The surface covered by this nanobody on ribosome maturation factor RimM, from Eubacteriales, is a largely hydrophobic patch of strands and loops, with charged side chains around it. All structures and effects described here come from computation, with no experimental measurement behind them.

Target sequence: MSEKILIGKIVNVFGLAGEVKVYNYSGSENRYEELEKIFAGGELYRIQQARRQKNMILLKLEGVDDRDAAERLRGKNVYMREEDLPELPEDEHYIRDIIGMEVFDEPSGRIIGTLKDVLTERAQPVYVVKTEDGGEVLIPGVPVFVKKIDETARRVTVALIEGMLP

Starting nanobody: QVQLVESGGGLVQPGGSLRLSCVDSRSINDYFMMNWYRQAPGKERELVAALIFGVTTYYADSVKGRFTISRDNAKNTVYLQMRDLKPEDTAVYYCNLIDAERLKATPWGQGTQVTVSS

Numbering is sequential along each chain and follows no antibody scheme. Mutations are always in the binder, and the partners a binder residue touches are always the target's. Each step modifies the baseline, the best design up to that point.

## Step 1: positions 32, 58 and 103

The binder takes leucine in place of Phe32 (CDR1), lysine in place of Tyr58 (CDR2) and lysine in place of Leu103 (CDR3). Phe32 touches target Tyr25 and Phe145, Tyr58 lies against Leu119 and Leu138 and hydrogen-bonds to Glu136, and Leu103 meets Tyr23, Val144 and Ile161.

Predicted binding is improved, and all three mutations enter the baseline. Leu32 keeps both aromatic partners and adds Pro140, Lys58 adds Val128 and a salt bridge to Glu136, and Lys103 retains only Val144. Better fit or charge pairing may contribute, but their effects cannot be separated.

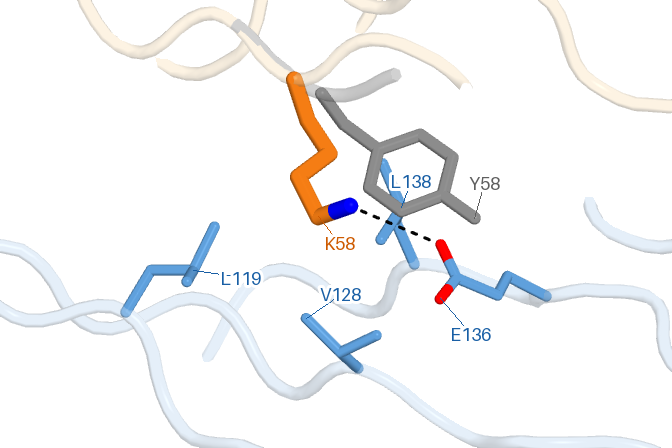
Lysine (orange) in place of Tyr58 (gray), with target Leu119, Val128, Glu136 and Leu138 (blue). The close-ups each come from a single predicted structure, whose polar contacts are dashed; the discussion ignores those that don't recur across predictions.

## Step 2: positions 32, 54 and 96

This step puts lysine in place of Leu32, serine in place of Gly54 and methionine in place of Asn96. Leu32 sits among target Tyr25, Pro140 and Phe145, Gly54 has no lasting partner, and Asn96 hydrogen-bonds to the Gly163 backbone.

The set is predicted to destabilize the complex greatly. The binder cannot be placed reliably, possibly because lysine brings a charge into a hydrophobic cluster.

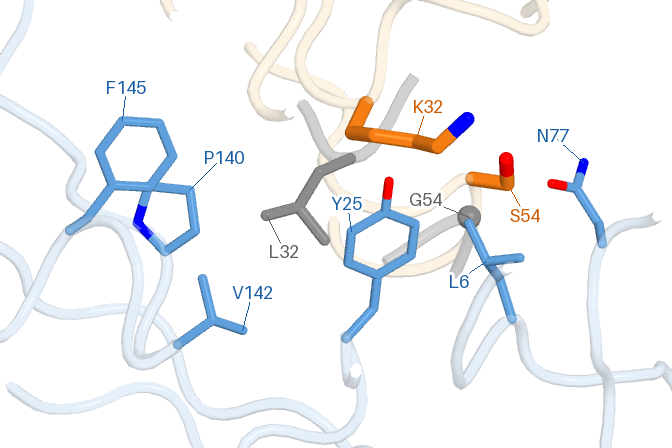
Lysine in place of Leu32 and serine in place of Gly54, near target Tyr25, Pro140 and Phe145.

## Step 3: positions 52 and 99

Arginine goes in place of Ile52, which contacts target Val126, Leu138 and Pro140, and histidine in place of Asp99, which grazes Tyr25.

By the model, this variant is far less likely to bind, and its position on RimM is uncertain. A long, charged arginine probably suits the nonpolar partners of Ile52 poorly.

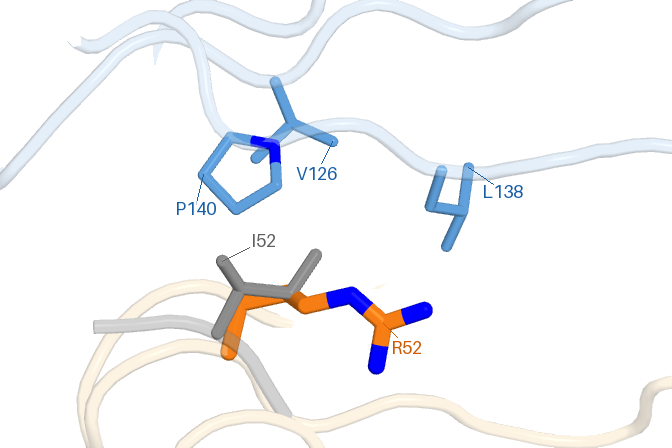
Arginine in place of Ile52, with target Val126, Leu138 and Pro140.

## Step 4: positions 30 and 33

CDR1 receives leucine in place of Asp30, which hydrogen-bonds to target Tyr79, and tryptophan in place of Met33, which rests on Leu138 and Pro140.

The pair is predicted to be highly damaging. No dependable arrangement emerges, though the rigid indole may be too large for a space that flexible methionine fills.

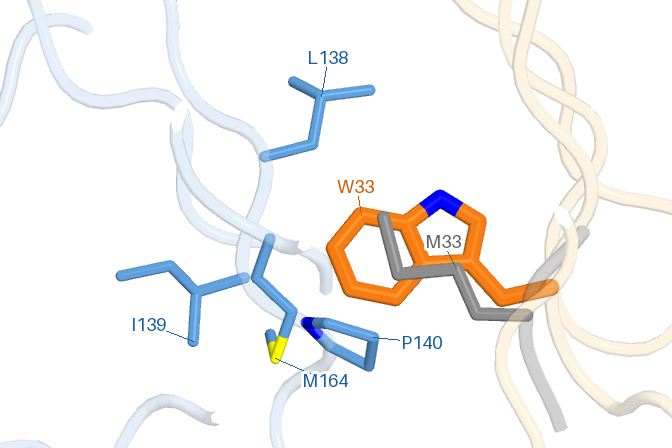
Tryptophan in place of Met33, with target Leu138, Pro140 and Met164.

## Step 5: positions 31, 32 and 101

The mutations are phenylalanine in place of Tyr31, threonine in place of Leu32 and glutamine in place of Glu101. Tyr31 brushes target Leu6, while Leu32 touches Tyr25, Pro140 and Phe145. Glu101 forms a salt bridge with Lys9 and contacts Val11, Tyr23 and Tyr25.

Predicted binding is reduced. Phe31 settles against Leu6, Gly8, Lys9 and Tyr25, but Thr32 loses steady contact and Gln101 keeps only Lys9, now through a hydrogen bond. Those losses seem to outweigh the gain.

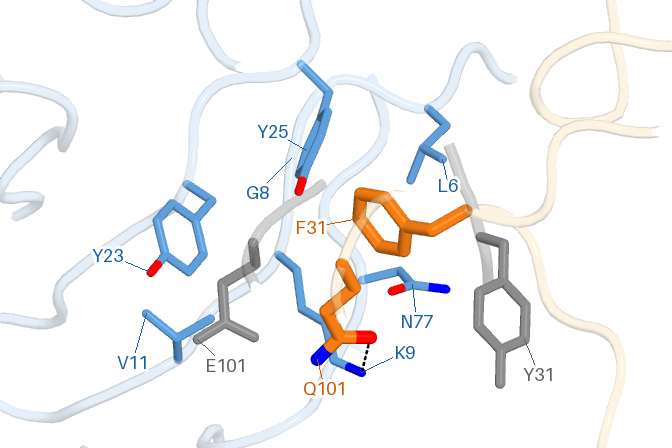
Glutamine in place of Glu101 and phenylalanine in place of Tyr31, near target Leu6, Lys9 and Tyr25.

## Step 6: positions 58 and 103

Tyrosine returns in place of Lys58, the salt-bridge partner of target Glu136, with methionine in place of Lys103, which touches Val144.

Predicted binding is essentially unchanged, and the baseline stays. Tyr58 hydrogen-bonds to Glu136 and covers the same nonpolar residues as lysine, while Met103 reaches Phe145 and Ile161. Either residue at 58 may serve, since each combines a nonpolar body with a polar tip.

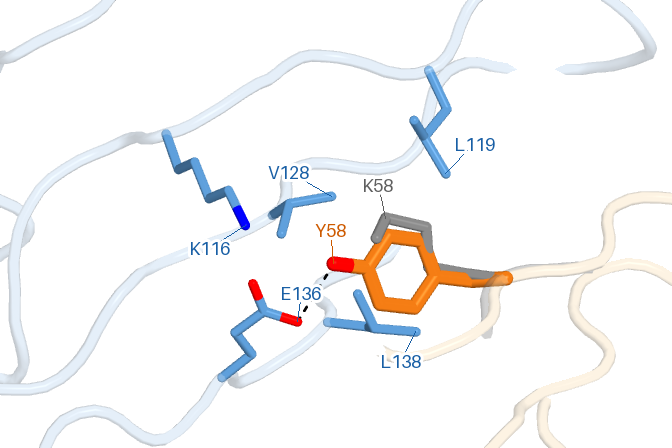
Tyrosine in place of Lys58, with target Leu119, Val128, Glu136 and Leu138.

## Step 7: positions 33 and 55

Here lysine stands in place of Met33 and aspartate in place of Val55. Met33 contacts target Leu138 and Pro140, and Val55 touches Ile5 and Arg122, with a backbone hydrogen bond to the latter.

These mutations are predicted to weaken binding sharply. There is no trustworthy structure to inspect, but both put charges at packing sites, where shedding water is probably costly.

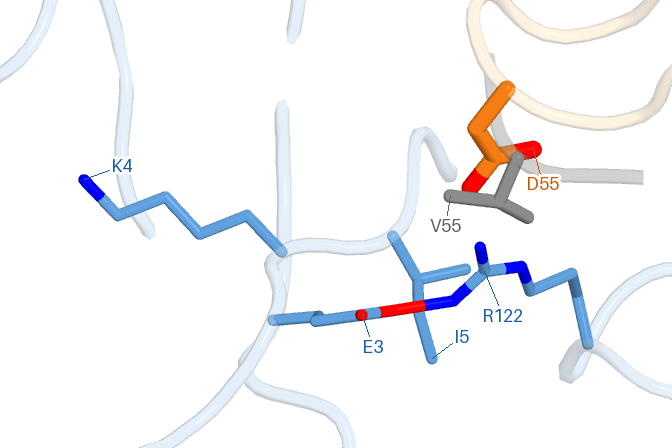
Aspartate in place of Val55, with target Glu3, Ile5 and Arg122.

## Step 8: positions 30, 100 and 101

The variant has glutamine in place of Asp30, tryptophan in place of Ala100 and alanine in place of Glu101. Asp30 bonds to target Tyr79, Ala100 meets Tyr25 and Phe145, and Glu101 pairs with Lys9 beside Val11, Tyr23 and Tyr25.

Predicted binding is greatly reduced. Trp100 adds Val144, but Gln30 and Ala101 make only glancing contacts. The added bulk apparently fails to make up for removing both acidic side chains.

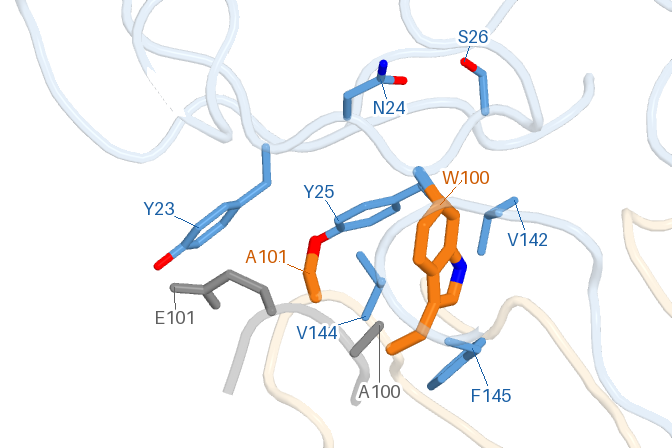
Tryptophan in place of Ala100 and alanine in place of Glu101, near target Tyr25, Val144 and Phe145.

## Step 9: positions 33, 56 and 103

Glutamine is tried in place of Met33, isoleucine in place of Thr56 and leucine in place of Lys103. Met33 touches target Leu138 and Pro140, Thr56 touches Val126, and Lys103 touches Val144.

The model rates this design less likely to bind. Ile56 gains Leu119 and Leu103 gains Ile161, yet Gln33 loses Leu138, and binder Phe53 loses its backbone hydrogen bond to target Leu6. A polar amide may match the surface under position 33 poorly.

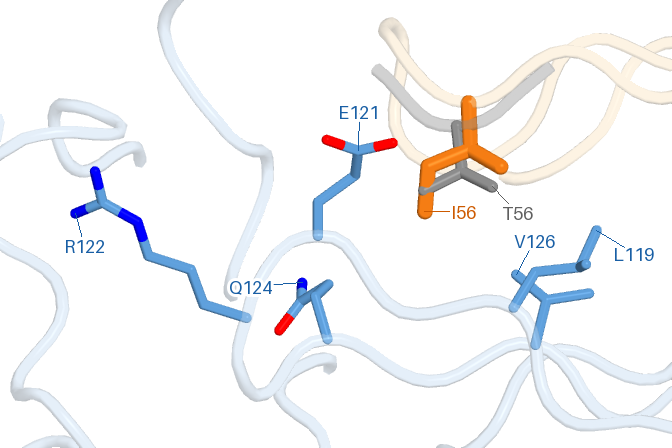
Isoleucine in place of Thr56, with target Leu119 and Val126.

## Step 10: positions 30, 98 and 105

This step introduces glutamate in place of Asp30, tyrosine in place of Ile98 and isoleucine in place of Ala105. Asp30 bonds to target Tyr79, Ile98 lies against Ile161 and Met164, and Ala105 against Gly163.

The combination is predicted to be severely damaging and leaves the binding mode unresolved. Larger residues at 98 and 105 might crowd the target's C-terminal loop.

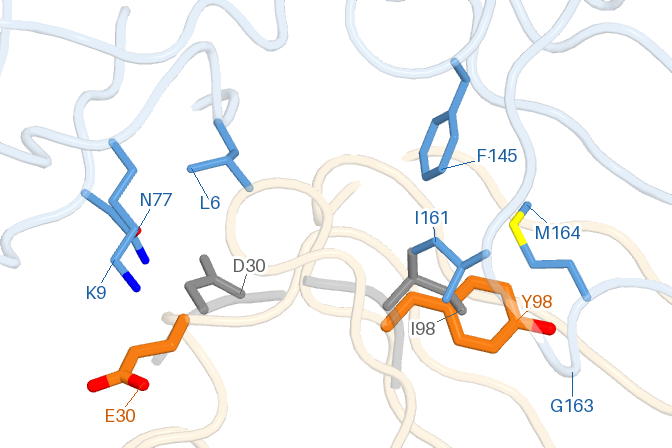
Glutamate in place of Asp30 and tyrosine in place of Ile98, near target Lys9, Ile161 and Met164.

## Step 11: positions 30, 50 and 52

The binder gets asparagine in place of Asp30, valine in place of Ala50 and leucine in place of Ile52. Asp30 bonds to target Tyr79, Ala50 skims Leu138, and Ile52 covers Val126, Leu138 and Pro140.

Together they are predicted to destabilize the complex. Asn30 bonds to Lys9 instead, and Val50 engages Leu138 as binder Leu52 and Leu47 lose it. The Asn96 bond to target Gly163 also disappears, suggesting that even conservative mutations can shift the fit.

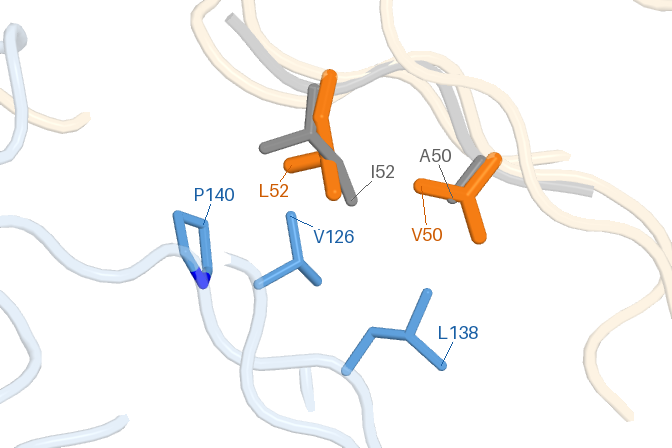
Leucine in place of Ile52 and valine in place of Ala50, with target Val126, Leu138 and Pro140.

## Step 12: positions 53, 55 and 105

Lysine goes in place of Phe53, aspartate in place of Val55 and glutamine in place of Ala105. Phe53 contacts target Gln124, Val126, Pro140 and Val142 and bonds backbone to backbone with Leu6. Val55 meets Ile5 and Arg122, and Ala105 meets Gly163.

Binding is predicted to weaken drastically, with no credible placement of the nanobody. Exchanging hydrophobic CDR2 side chains for charged ones is a plausible cause.

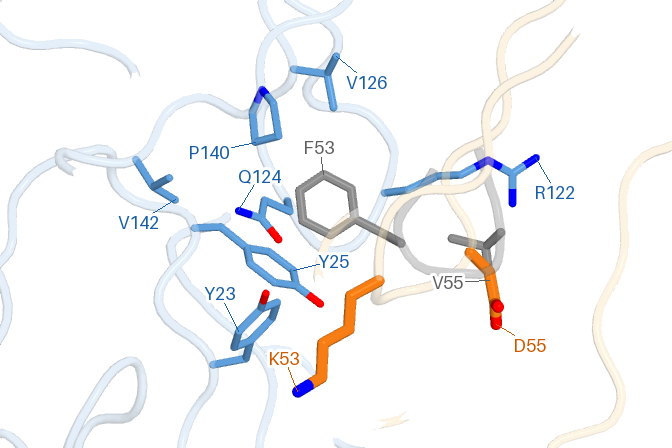
Lysine in place of Phe53 and aspartate in place of Val55, near target Arg122, Val126 and Pro140.

## Step 13: positions 53 and 100

Methionine appears in place of both Phe53, which spans target Gln124, Val126, Pro140 and Val142, and Ala100, which touches Tyr25 and Phe145.

The result is much less likely to bind, by the model. Met53 trades Val126 for Tyr25 and loses the Leu6 backbone bond, while Met100 adds Val144 and Ile161. Hydrogen bonds to target Arg122 and Gly163 also vanish, so the extra packing may come at the expense of backbone alignment.

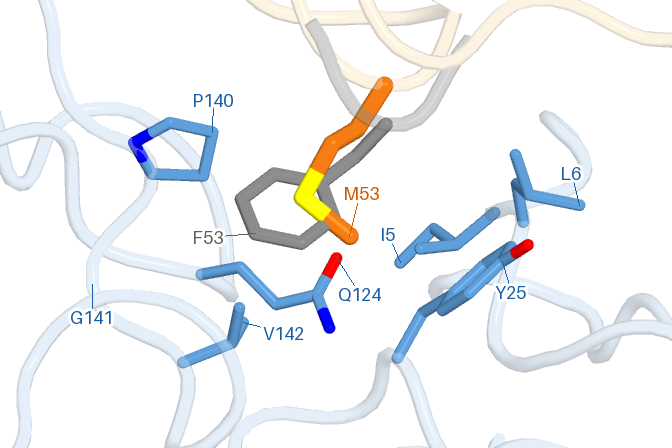
Methionine in place of Phe53, with target Tyr25, Gln124, Pro140 and Val142.

## Step 14: positions 30, 56 and 103

The mutations are glutamine in place of Asp30, proline in place of Thr56 and leucine in place of Lys103. The outgoing residues contact target Tyr79, Val126 and Val144, respectively.

Predicted binding is reduced by a wide margin. Leu103 keeps Val144, but Gln30 only grazes Lys9, Pro56 has no stable partner, and the backbone bonds to target Leu6 and Arg122 are gone. Proline's constrained backbone may distort CDR2.

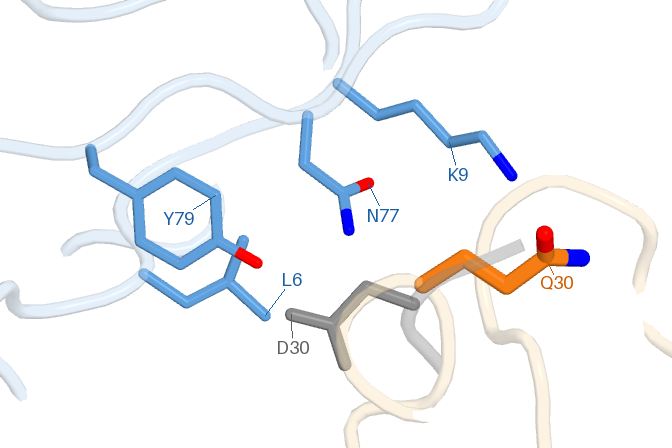
Glutamine in place of Asp30, with target Lys9, Asn77 and Tyr79.

## Step 15: positions 30, 32 and 56

This variant carries leucine in place of Asp30, isoleucine in place of Leu32 and valine in place of Thr56. Asp30 bonds to target Tyr79, Leu32 touches Tyr25, Pro140 and Phe145, and Thr56 touches Val126.

The trio is predicted to be damaging. Leu30 leans on Lys9, Ile32 swaps Phe145 for Val142, and Val56 adds Arg122. Hydrogen bonds to target Leu6, Tyr79, Arg122 and Gly163 are lost, which probably outweighs the new packing and a backbone bond gained with Asn77.

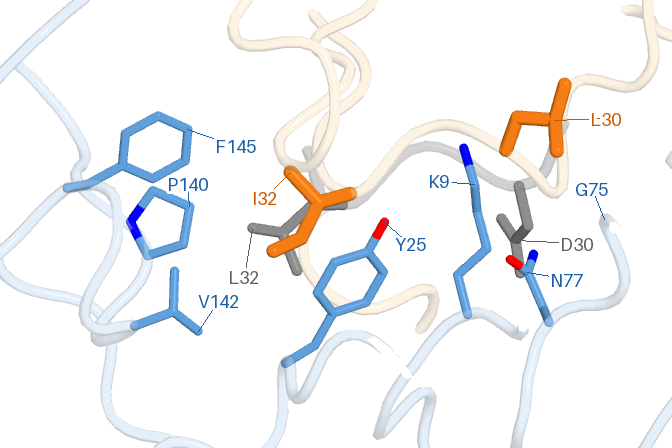
Isoleucine in place of Leu32 and leucine in place of Asp30, near target Lys9, Tyr25 and Pro140.

## Step 16: positions 102 and 103

CDR3 takes tryptophan in place of Arg102, whose positive charge lies near that of target Lys9, and alanine in place of Lys103, which touches Val144.

The pair is predicted to be tolerated, without clear gain, and is not kept. Trp102 finds no steady partner and Ala103 just reaches Ile161, suggesting that these positions contribute little.

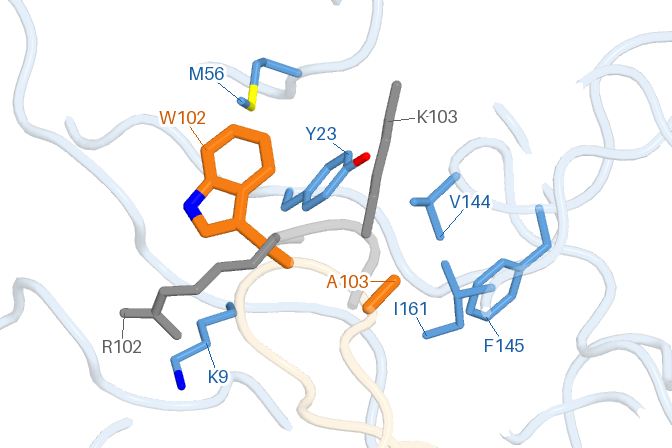
Alanine in place of Lys103 and tryptophan in place of Arg102, near target Lys9, Val144 and Ile161.

## Step 17: positions 29 and 58

Aspartate goes in place of Asn29, which lightly touches target Asn77, and tyrosine in place of Lys58, which pairs with Glu136 and lies across Leu119, Val128 and Leu138.

The mutations are predicted to strengthen binding, and both join the baseline. Asp29 makes a backbone hydrogen bond to Asn77, and Tyr58 hydrogen-bonds to Glu136 while keeping Leu119 and Leu138. The neutral result with Tyr58 in step 6 hints that Asp29 helps, but neither mutation is tested alone.

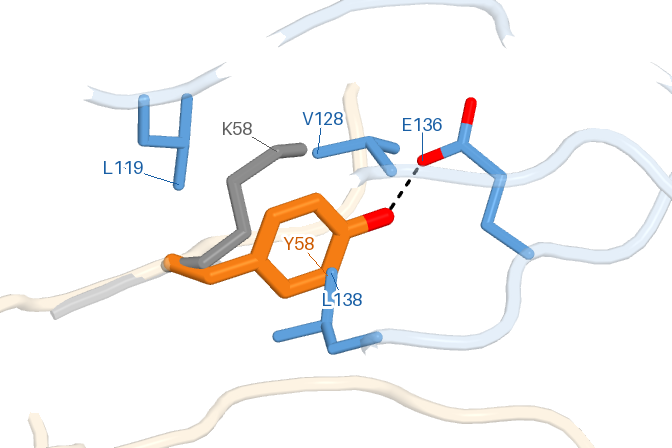
Tyrosine in place of Lys58, beside target Leu119, Glu136 and Leu138.

## The resulting design

The best design comes from step 17: QVQLVESGGGLVQPGGSLRLSCVDSRSIDDYLMMNWYRQAPGKERELVAALIFGVTTYYADSVKGRFTISRDNAKNTVYLQMRDLKPEDTAVYYCNLIDAERKKATPWGQGTQVTVSS

Relative to the start, it has aspartate in place of Asn29, leucine in place of Phe32 and lysine in place of Leu103. Its predicted binding is greatly improved, although the modelled interface is only moderately confident.

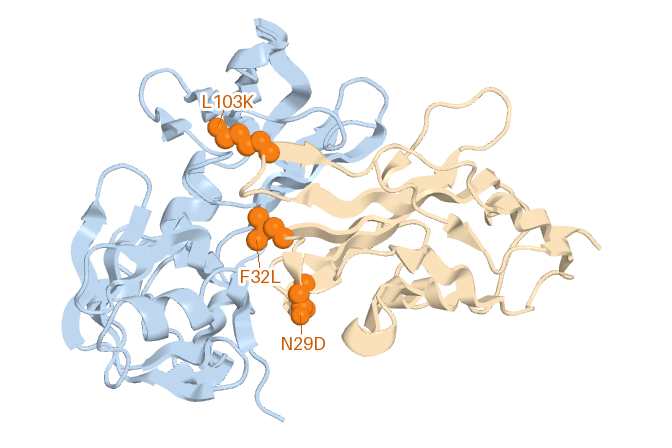
The final complex, with the target pale blue, the binder pale orange and side chains that differ from the start as orange spheres.

## What RimM wants from a binder

The predictions favor a close-fitting hydrophobic center. Binder Leu32, Met33, Ile52 and aromatic Phe53 surround target Pro140 and extend to Tyr25, Val126, Leu138 and Val142. Nonpolar Val55 and Ile98 and small Ala100 and Ala105 complete the binder's packing.

At the edge, they favor acidic binder residues 30 and 101 near target Lys9, and tyrosine or lysine at 58 facing Glu136. They also favor keeping the backbone-mediated hydrogen bonds from binder positions 29, 53, 55 and 96 to target Asn77, Leu6, Arg122 and Gly163, respectively. Binder positions 102 and 103 appear permissive.

Because every step combines mutations, the warnings are inferences. The predictions disfavor designs with charges at binder positions 32, 33, 52, 53 or 55, added bulk at 33, 98, 100 or 105, or proline at 56, as well as those that gain nonpolar contact while losing the hydrogen bonds around it.